Student: The target is a DinB family protein from Actinomycetes: MTPPTPPANEIQQLRLRQLVAFLRESAQILADWDAYSDQACDPDTFQPLDDLAYGLRQRRRDADTWRSFNRVRHFADDLLDVAEEQLAQLPEKSRTQWHWQITELRTALDELRALQAEWLDLRTTAAAHARPGTEAYDESLAERNAEAWHYLGTWALHGQAVLDIHTAAHHQPLPPPFAPMPPQAPHATAAKPTRAGR

The starting antibody Fv is: VH: QVQLVQSGAEVKKPGASVKVSCKASGYTFTDGFFHWVRQAPGQGLEWMGEIDTEIDFTNYNEKFNTRVTMTRDTSTSTVYMELSSLRSEDTAVYYCVLRIMSKTKPEQVYWGQGTTVTVSS VL: DIQLTQSPSFLSASVGDRVTITCSASTSVLDVEWYQQKPGKAPKLLIYTTSNLESGVPSRFSGSGSGTEFTLTISSLQPEDFATYYCHQDFGRVSTFGQGTKLEIK

Folding the sequences together gives this model.
Amino acid sequence: MTPPTPPANEIQQLRLRQLVAFLRESAQILADWDAYSDQACDPDTFQPLDDLAYGLRQRRRDADTWRSFNRVRHFADDLLDVAEEQLAQLPEKSRTQWHWQITELRTALDELRALQAEWLDLRTTAAAHARPGTEAYDESLAERNAEAWHYLGTWALHGQAVLDIHTAAHHQPLPPPFAPMPPQAPHATAAKPTRAGR
Amino acid sequence: QVQLVQSGAEVKKPGASVKVSCKASGYTFTDGFFHWVRQAPGQGLEWMGEIDTEIDFTNYNEKFNTRVTMTRDTSTSTVYMELSSLRSEDTAVYYCVLRIMSKTKPEQVYWGQGTTVTVSS
Amino acid sequence: DIQLTQSPSFLSASVGDRVTITCSASTSVLDVEWYQQKPGKAPKLLIYTTSNLESGVPSRFSGSGSGTEFTLTISSLQPEDFATYYCHQDFGRVSTFGQGTKLEIK
């Protein structure tokens, strides 16, 4: 028996919780990387003390960030679609700031999906014998993950905007063409969320 | 009607390796994340690691990192866990666990029936 | 690694009792899951994302909590609820389970 589909609002709440998990994990991954890099580099020249160890650790950072993005990968476009709908309900002043962040998130998502498609095609057309642990496999994956790091970083930096738009949309007055109830003392302007630092 | 069917019980000597299989059906094989969890007799659940079958990405618990290998075969919809250099404390039931993310339900979790591995001299 | 400590480890209770099991994390986590395991069987998911009931799970089960403290509550214990219960978290690279709570009939 197939379980019943949750209501659309409940599904969106679960998706937003996964986005929160990604944002927290990616922030921790970056913090751990910064801590490692600070200890792994010469304080005067800023060059790695051990190039091989540094590169292997960086590969772990890149792979872990992609793994964290898998929490949202299947519905990231749906998150952005809903955010755009919510943004349309907000004052134009708020929309300017968040609109460019949503555009950056969409561009990054498109690039991530292109990289994933390229990786899967490579594995389909590469020799069936390329396996984890071989140089051919490990170098190819590391290159994909390194390029992906930039786009995953866009989501880590700007993904908070999706949450902030959601929060702001729930503080808006009733949509136009409905006659509003007589006003009460609250100042009914949309709250402008604080943009996430990074 | 997602189903996970694991390979049968194994008896091994210390120092050997074991490879447990988990055949999946009833969903698109590349849409899921597989985990391996073990349970020693009378003990709790212990996470061993995971594999993303779409991109063939693995992530292992450091406790097992040098001894565990997880692989997949998309042509047979099967994932594998291989544990090497076996010891008596590796005696346990080994479970494969499938987590599926979808647009309609973000979390679906399925467990295999378990595979008993006994390590004895 | 994040450690999950369940309390109590063992619990005796009667049919109809209200039962509460606590899961404490060594550092803040976003959410936990709760599993029920009966002897000889694989664990069964009861609660995901801290408070969401898995399909087919009776409404007498509920979950709550945040940060480092989470609870599973059974509002009116039934004969089929005698089992071992585990909390679980997957924040970061490492997934962890609590040590388990064995719930026995008094």
């Amino acid at each position: 028996m197939t379980p019943p589909t949750p209501p659309a609002n409940e599904i969106q709440q679960l998706r937003l919780r996964q986005l929160v998990a990604f944002l927290r994990e990616s922030a921790q991954i970056l913090a751990d990387w910064d801590a490692y890099s600070d200890q792994a580099c010469d304080p005067d020249t800023f060059q790695p003390l051990d190039d091989l160890a540094y590169g292997l650790r960086q590969r772990r950072r890149d792979a872990d960030t992609w793994r964290s993005f898998n929490r949202v990968r299947h519905f990231a476009d749906d998150l952005l679609d809903v955010a755009e709908e919510q943004l349309a309900q907000l004052p134009e002043k708020s929309r300017t700031q968040w609109h460019w962040q949503i555009t950056e998130l969409r561009t990054a998502l498109d690039e991530l999906r292109a990289l994933q498609a390229e990786w899967l095609d490579l594995r389909t057309t590469a020799a069936a014998h390329a396996r984890p642990g071989t140089e051919a496999y490990d170098e190819s994956l590391a290159e994909r993950n390194a390029e992906a790091w930039h786009y995953l970083g866009t989501w880590a930096l700007h993904g908070q905007a999706v949450l902030d738009i959601h929060t702001a949309a729930h503080h808006q007055p009733l949509p136009p063409p409905f006659a509003p109830m007589p006003p009460q003392a609250p100042h009914a302007t949309a709250a402008k969320p604080t943009r996430a630092g990074r | 009607q997602v189903q996970l069917v694991q390979s049968g019980a194994e008896v091994k000597k210390p120092g050997a390796s074991v490879k447990v299989s988990c055949k999946a059906s009833g969903y698109t094989f590349t849409d899921g994340f597989f985990h391996w969890v073990r349970q020693a007799p009378g003990q709790g659940l212990e996470w061993m690691g995971e594999i993303d079958t779409e991109i063939d990405f693995t992530n292992y618990n450091e406790k097992f990192n040098t001894r565990v290998t997880m692989t997949r075969d998309t042509s047979t919809s099967t994932v594998y866990m291989e544990l090497s250099s076996l010891r008596s404390e590796d005696t346990a039931v080994y479970y494969c666990v499938l987590r599926i993310m979808s647009k309609t339900k973000p979390e679906q979790v399925y467990w295999g029936q378990g595979t008993t591995v006994t390590v004895s001299s | 690694d994040i450690q999950l400590t369940q309390s109590p480890s063992f619990l005796s209770a009667s049919v109809g009792d209200r039962v509460t099991i606590t899961c404490s994390a060594s550092t803040s986590v976003l959410d936990v899951e709760w599993y029920q395991q009966k002897p000889g069987k694989a664990p069964k998911l009861l609660i995901y994302t801290t408070s969401n009931l898995e399909s087919g799970v009776p409404s007498r089960f509920s979950g709550s909590g945040s940060g480092t403290e989470f609870t599973l509550t059974i509002s009116s214990l039934q004969p089929e609820d005698f089992a071992t219960y585990y909390c679980h978290q997957d924040f970061g690279r490492v997934s962890t389970f609590g040590q388990g709570t064995k719930l026995e009939i008094k």

Where do they meet?

Tutor: On a mostly helical surface rich in arginine. All structures and binding effects here are predicted; none is measured. Antibody residues carry H: or L: for heavy or light chain, target residues have no prefix, and numbering is sequential along each chain. CDR-H2 sets acidic side chains against R67, R73 and R123, CDR-H3 reaches L14 and R71, and the light chain contacts R17, E25 and D64. Each step edits the template, our best design so far.

Student: If we make L:G92S in CDR-L3, do we lose affinity?

Tutor: Yes, predicted affinity falls, so the template stands. Glycine's backbone hydrogen-bonds to E25 and R67, whereas serine only grazes them. Losing those bonds may be the cost.

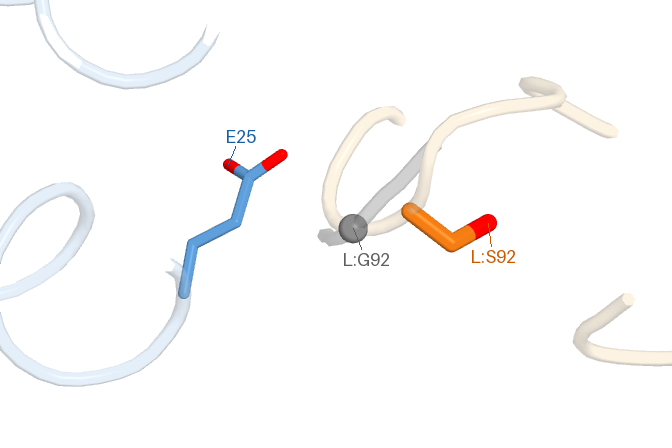
L:G92S beside E25, with the old residue gray, the new orange and the target blue. The close-ups each come from a single predicted structure, whose polar contacts are dashed; a bond that most other predictions lack is treated as absent in the text.

Student: Is binding enhanced by H:D52L/H:M101D/H:P106W/L:G92H?

Tutor: No, predicted binding is greatly diminished, and we keep none of these. The original residues hydrogen-bond to N70, E25 and R67 and rest against R71 and L14. The variant cannot be placed reliably, and no single replacement can be blamed.

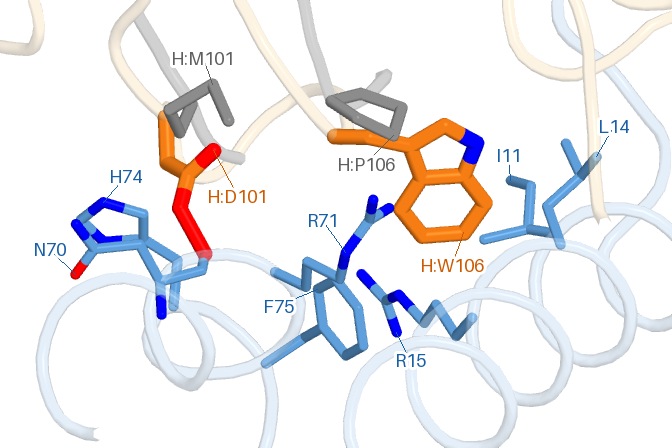
H:P106W and H:M101D with L14, R15, R71 and F75.

Student: What happens to binding with H:E54P in CDR-H2?

Tutor: It is predicted to go up, making this the template. Proline gives up a salt bridge to R73 and a hydrogen bond to Q116. However, H:D31 now pairs with R73, and the H:T53 backbone bonds to R123. Proline's rigidity may favor a loop shape that helps other residues engage.

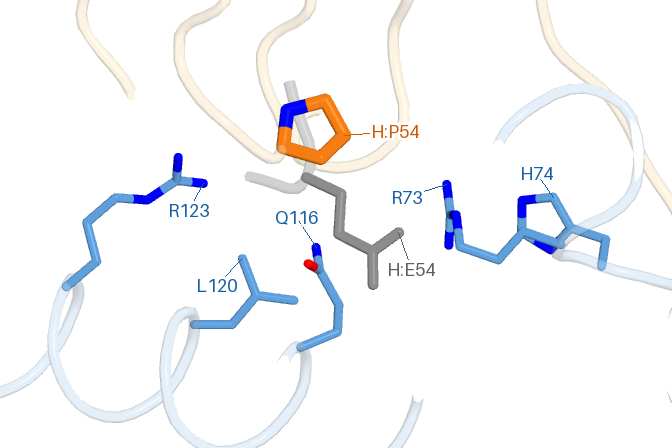
H:E54P with R73, Q116 and R123.

Student: If we make L:R93E in CDR-L3, do we lose affinity?

Tutor: Yes, computed affinity falls sharply, so arginine stays. It forms a salt bridge with D64, despite lying near the positive R60. The variant has no dependable pose, but glutamate would plausibly repel D64.

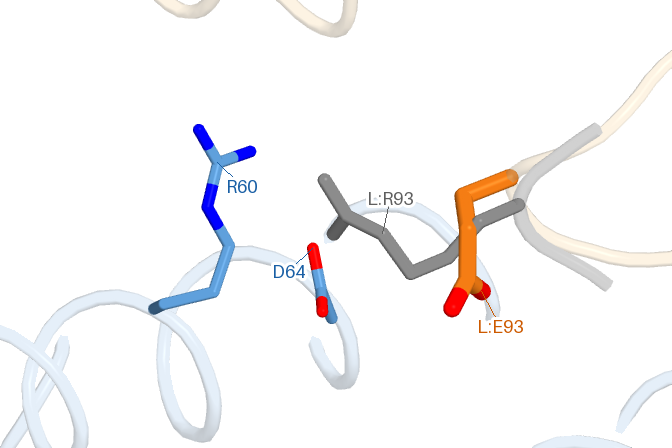
L:R93E laid onto the template's pose, with R60 and D64.

Student: Is binding enhanced by H:E50Y in CDR-H2?

Tutor: No, it is predicted to diminish, and we keep glutamate. Tyrosine lies against R67 but cannot reproduce the salt bridge, suggesting that charge matters here. The recently gained links to R73 and R123 also disappear.

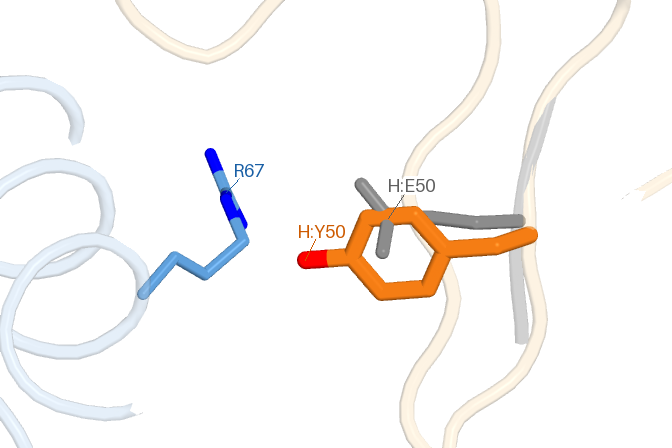
H:E50Y beside R67, with the old binder laid onto the new pose.

Student: What happens to binding with H:F57I, in the same loop?

Tutor: We expect it to rise, and this becomes the template. Phenylalanine spans R60, A63, D64 and R67; isoleucine settles against A63 and W66, a nonpolar patch that may suit its compact, branched shape. Meanwhile H:D52 leaves N70 and takes over R73 from H:D31, and H:I55 meets Q116.

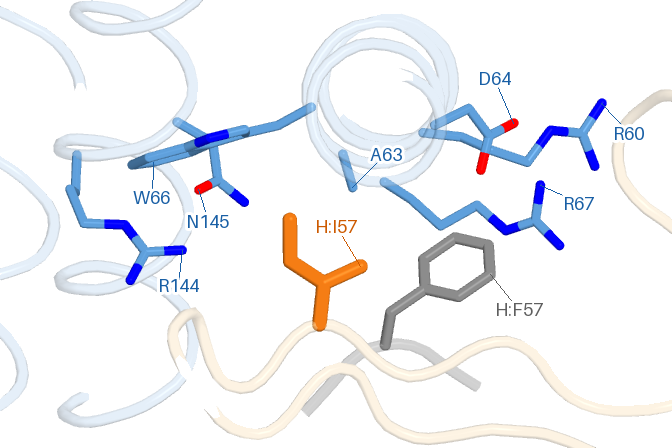
H:F57I with A63, D64, W66 and R67.

Student: If we make H:I57Y, do we lose affinity?

Tutor: No, predicted affinity is about the same, and isoleucine stays. Tyrosine leaves W66, contacts A63, D64 and R67, and hydrogen-bonds to D64. That bond, unavailable to phenylalanine, may explain why this ring keeps pace.

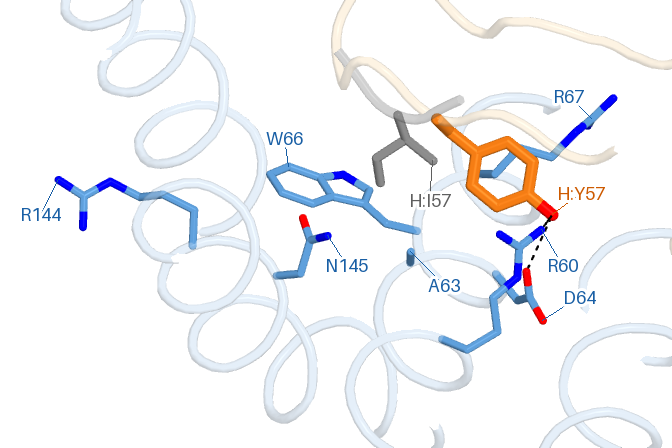
H:I57Y with A63, D64, W66 and R67.

Student: Is binding enhanced by H:T53P/H:P54E/H:I57F/H:E107D?

Tutor: No, modelled binding is diminished, so the template holds. H:E54 bonds to R73 and H74, and H:D107 in CDR-H3 to Q18. But H:P53 finds no stable partner, and H:F57 trades A63 and W66 for R67. Undoing both earlier gains may contribute, though the four effects cannot be separated.

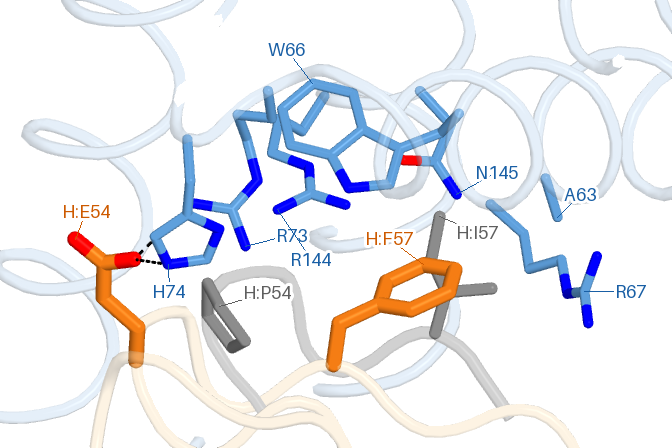
H:I57F and H:P54E with W66, R67, R73 and H74.

Student: What happens to binding with H:P54E alone?

Tutor: It is expected to go down, so we retain proline, which rests against R73. Glutamate restores the R73 salt bridge and Q116 hydrogen bond, while H:D56 loses its bond to W119. The contacts alone do not explain the drop.

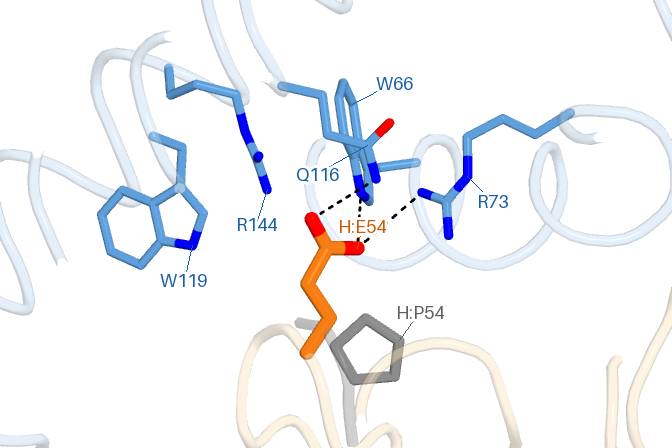
H:P54E with R73, Q116 and W119, the old binder laid onto the new pose.

Student: If we make H:I57M, do we lose affinity?

Tutor: Yes, predicted affinity falls, and isoleucine remains. Methionine only skims A63 and W66, and neighboring hydrogen bonds to R144 and W119 vanish. Being hydrophobic seems insufficient without a close fit.

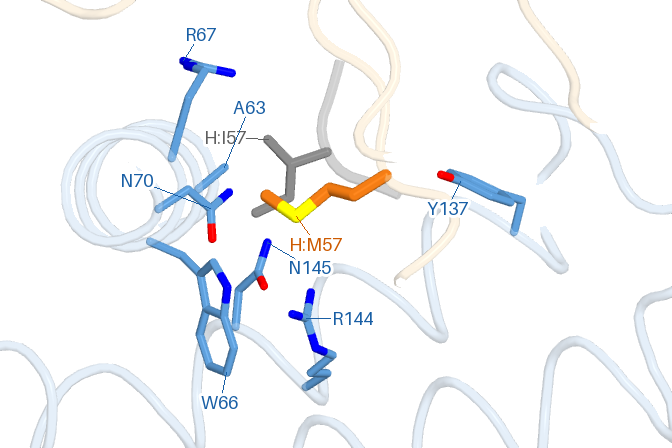
H:I57M with A63, W66 and R144.

Student: Is binding enhanced by H:F33Q/H:I57D/H:K103T/L:T49E?

Tutor: No, computed binding is diminished, leaving the template unchanged. In a shifted pose, H:D57 pairs with R144, and L:E49 in CDR-L2 with R17. However, CDR-H1 loses the packing of H:F33 against R67 and N70, and CDR-H3 loses the salt bridges from H:K103 to D77 and D78. Together, the losses may outweigh the new pairs.

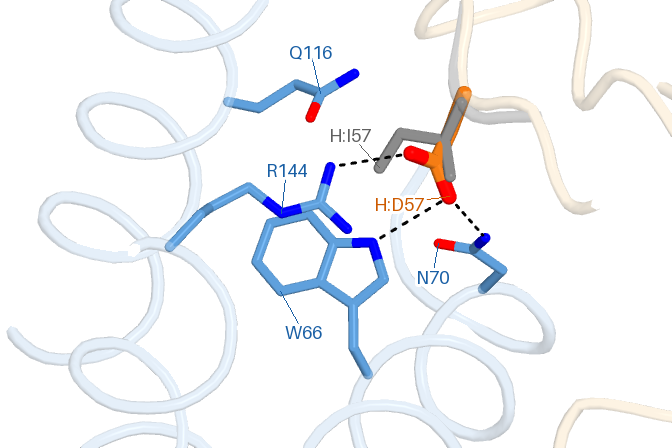
H:I57D with W66, N70 and R144, the old binder laid onto the new pose.

Student: What happens to binding with L:G92F?

Tutor: It is predicted to stay put, so we keep glycine. Phenylalanine preserves the backbone bond to E25 and adds packing against E25 and Q28, without clear benefit. Since a ring fits, serine's problem is probably lost backbone bonding rather than size.

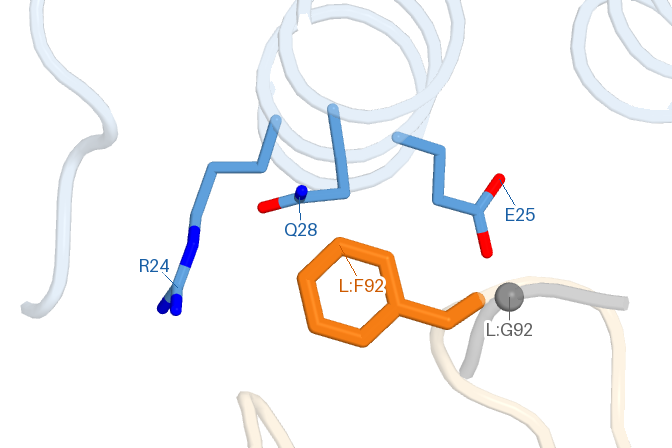
L:G92F with R24, E25 and Q28.

Student: If we make L:L30Y in CDR-L1, do we lose affinity?

Tutor: No, modelled affinity holds about level, and leucine stays. Tyrosine keeps the contacts with A21 and R24, reaches V20 and R17, and hydrogen-bonds to the R17 backbone. Extra contact need not mean extra benefit.

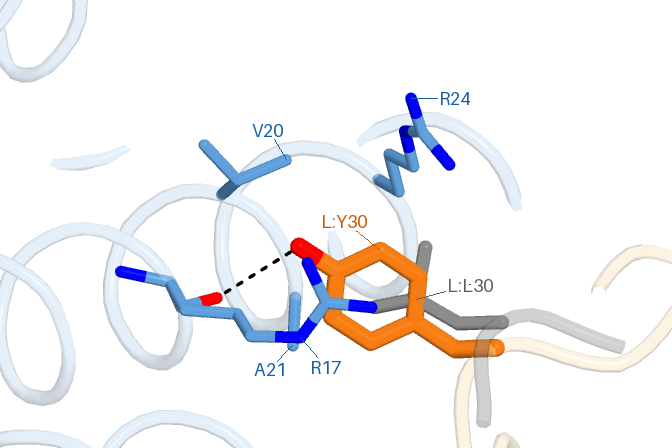
L:L30Y with R17, V20, A21 and R24.

Student: Is binding enhanced by H:P54E/H:I57E/H:E107D/L:R93S?

Tutor: Yes, predicted binding is enhanced, and all four enter the template. The pose shifts. H:E57 leaves A63 and W66 to lie against L141 and pair with R144. H:E54 forms a salt bridge with R73 and hydrogen bonds with H74 and Q116, while H:D107 sits more closely against Q18. L:S93 hydrogen-bonds to D64 and removes a positive charge near R60. Better charge matching may explain the gain, but no replacement earns individual credit: H:P54E alone is unfavorable.

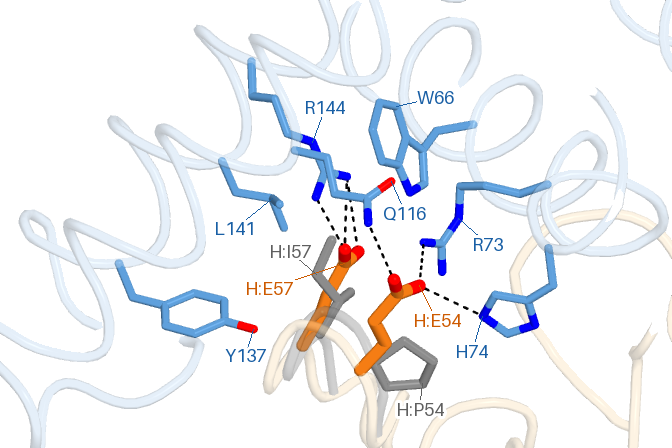
H:I57E and H:P54E with R73, Q116, L141 and R144, the old binder laid onto the new pose.

Student: Which design is best overall?

Tutor: This last template, predicted to bind far better than the start: VH: QVQLVQSGAEVKKPGASVKVSCKASGYTFTDGFFHWVRQAPGQGLEWMGEIDTEIDETNYNEKFNTRVTMTRDTSTSTVYMELSSLRSEDTAVYYCVLRIMSKTKPDQVYWGQGTTVTVSS VL: DIQLTQSPSFLSASVGDRVTITCSASTSVLDVEWYQQKPGKAPKLLIYTTSNLESGVPSRFSGSGSGTEFTLTISSLQPEDFATYYCHQDFGSVSTFGQGTKLEIK

Its net changes are H:F57E/H:E107D/L:R93S, since H:E54 is restored, and its interface is modelled with confidence.

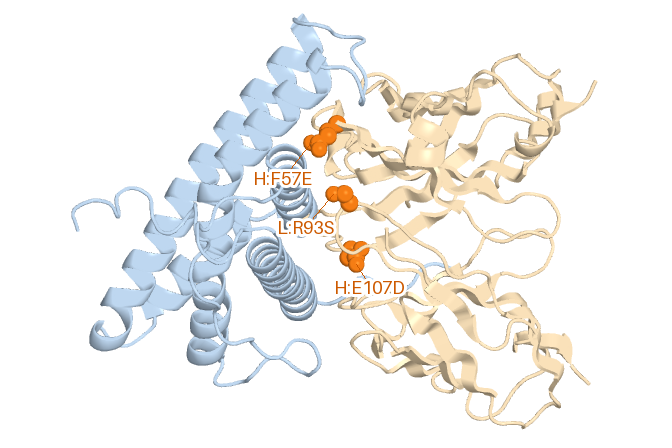
The final complex, target pale blue and binder pale orange, with side chains that differ from the start as orange spheres.

Student: So what does this target want from a binder?

Tutor: The predictions favor acids facing its arginines, especially in CDR-H2: H:E50 with R67, H:D52 and H:E54 with R73, H:D56 with R123, and H:E57 with R144. L:D31 and L:D90 add pairs with R24 and R67. Around them, H:F33, H:I55, H:M101, H:P106, L:L30 and L:F91 supply nonpolar packing, though most are never varied alone.

Some preferences depend on context. Among single replacements, proline is favored at H:54, and isoleucine or tyrosine at H:57. Glutamates at both are favored alongside H:D107 and a small, polar L:S93.

The predictions argue against glutamate at L:93 near D64, tyrosine in place of the H:50 charge, methionine at H:57 and serine at L:92. Larger aromatic side chains at L:30 and L:92 are tolerated, but bring no clear gain.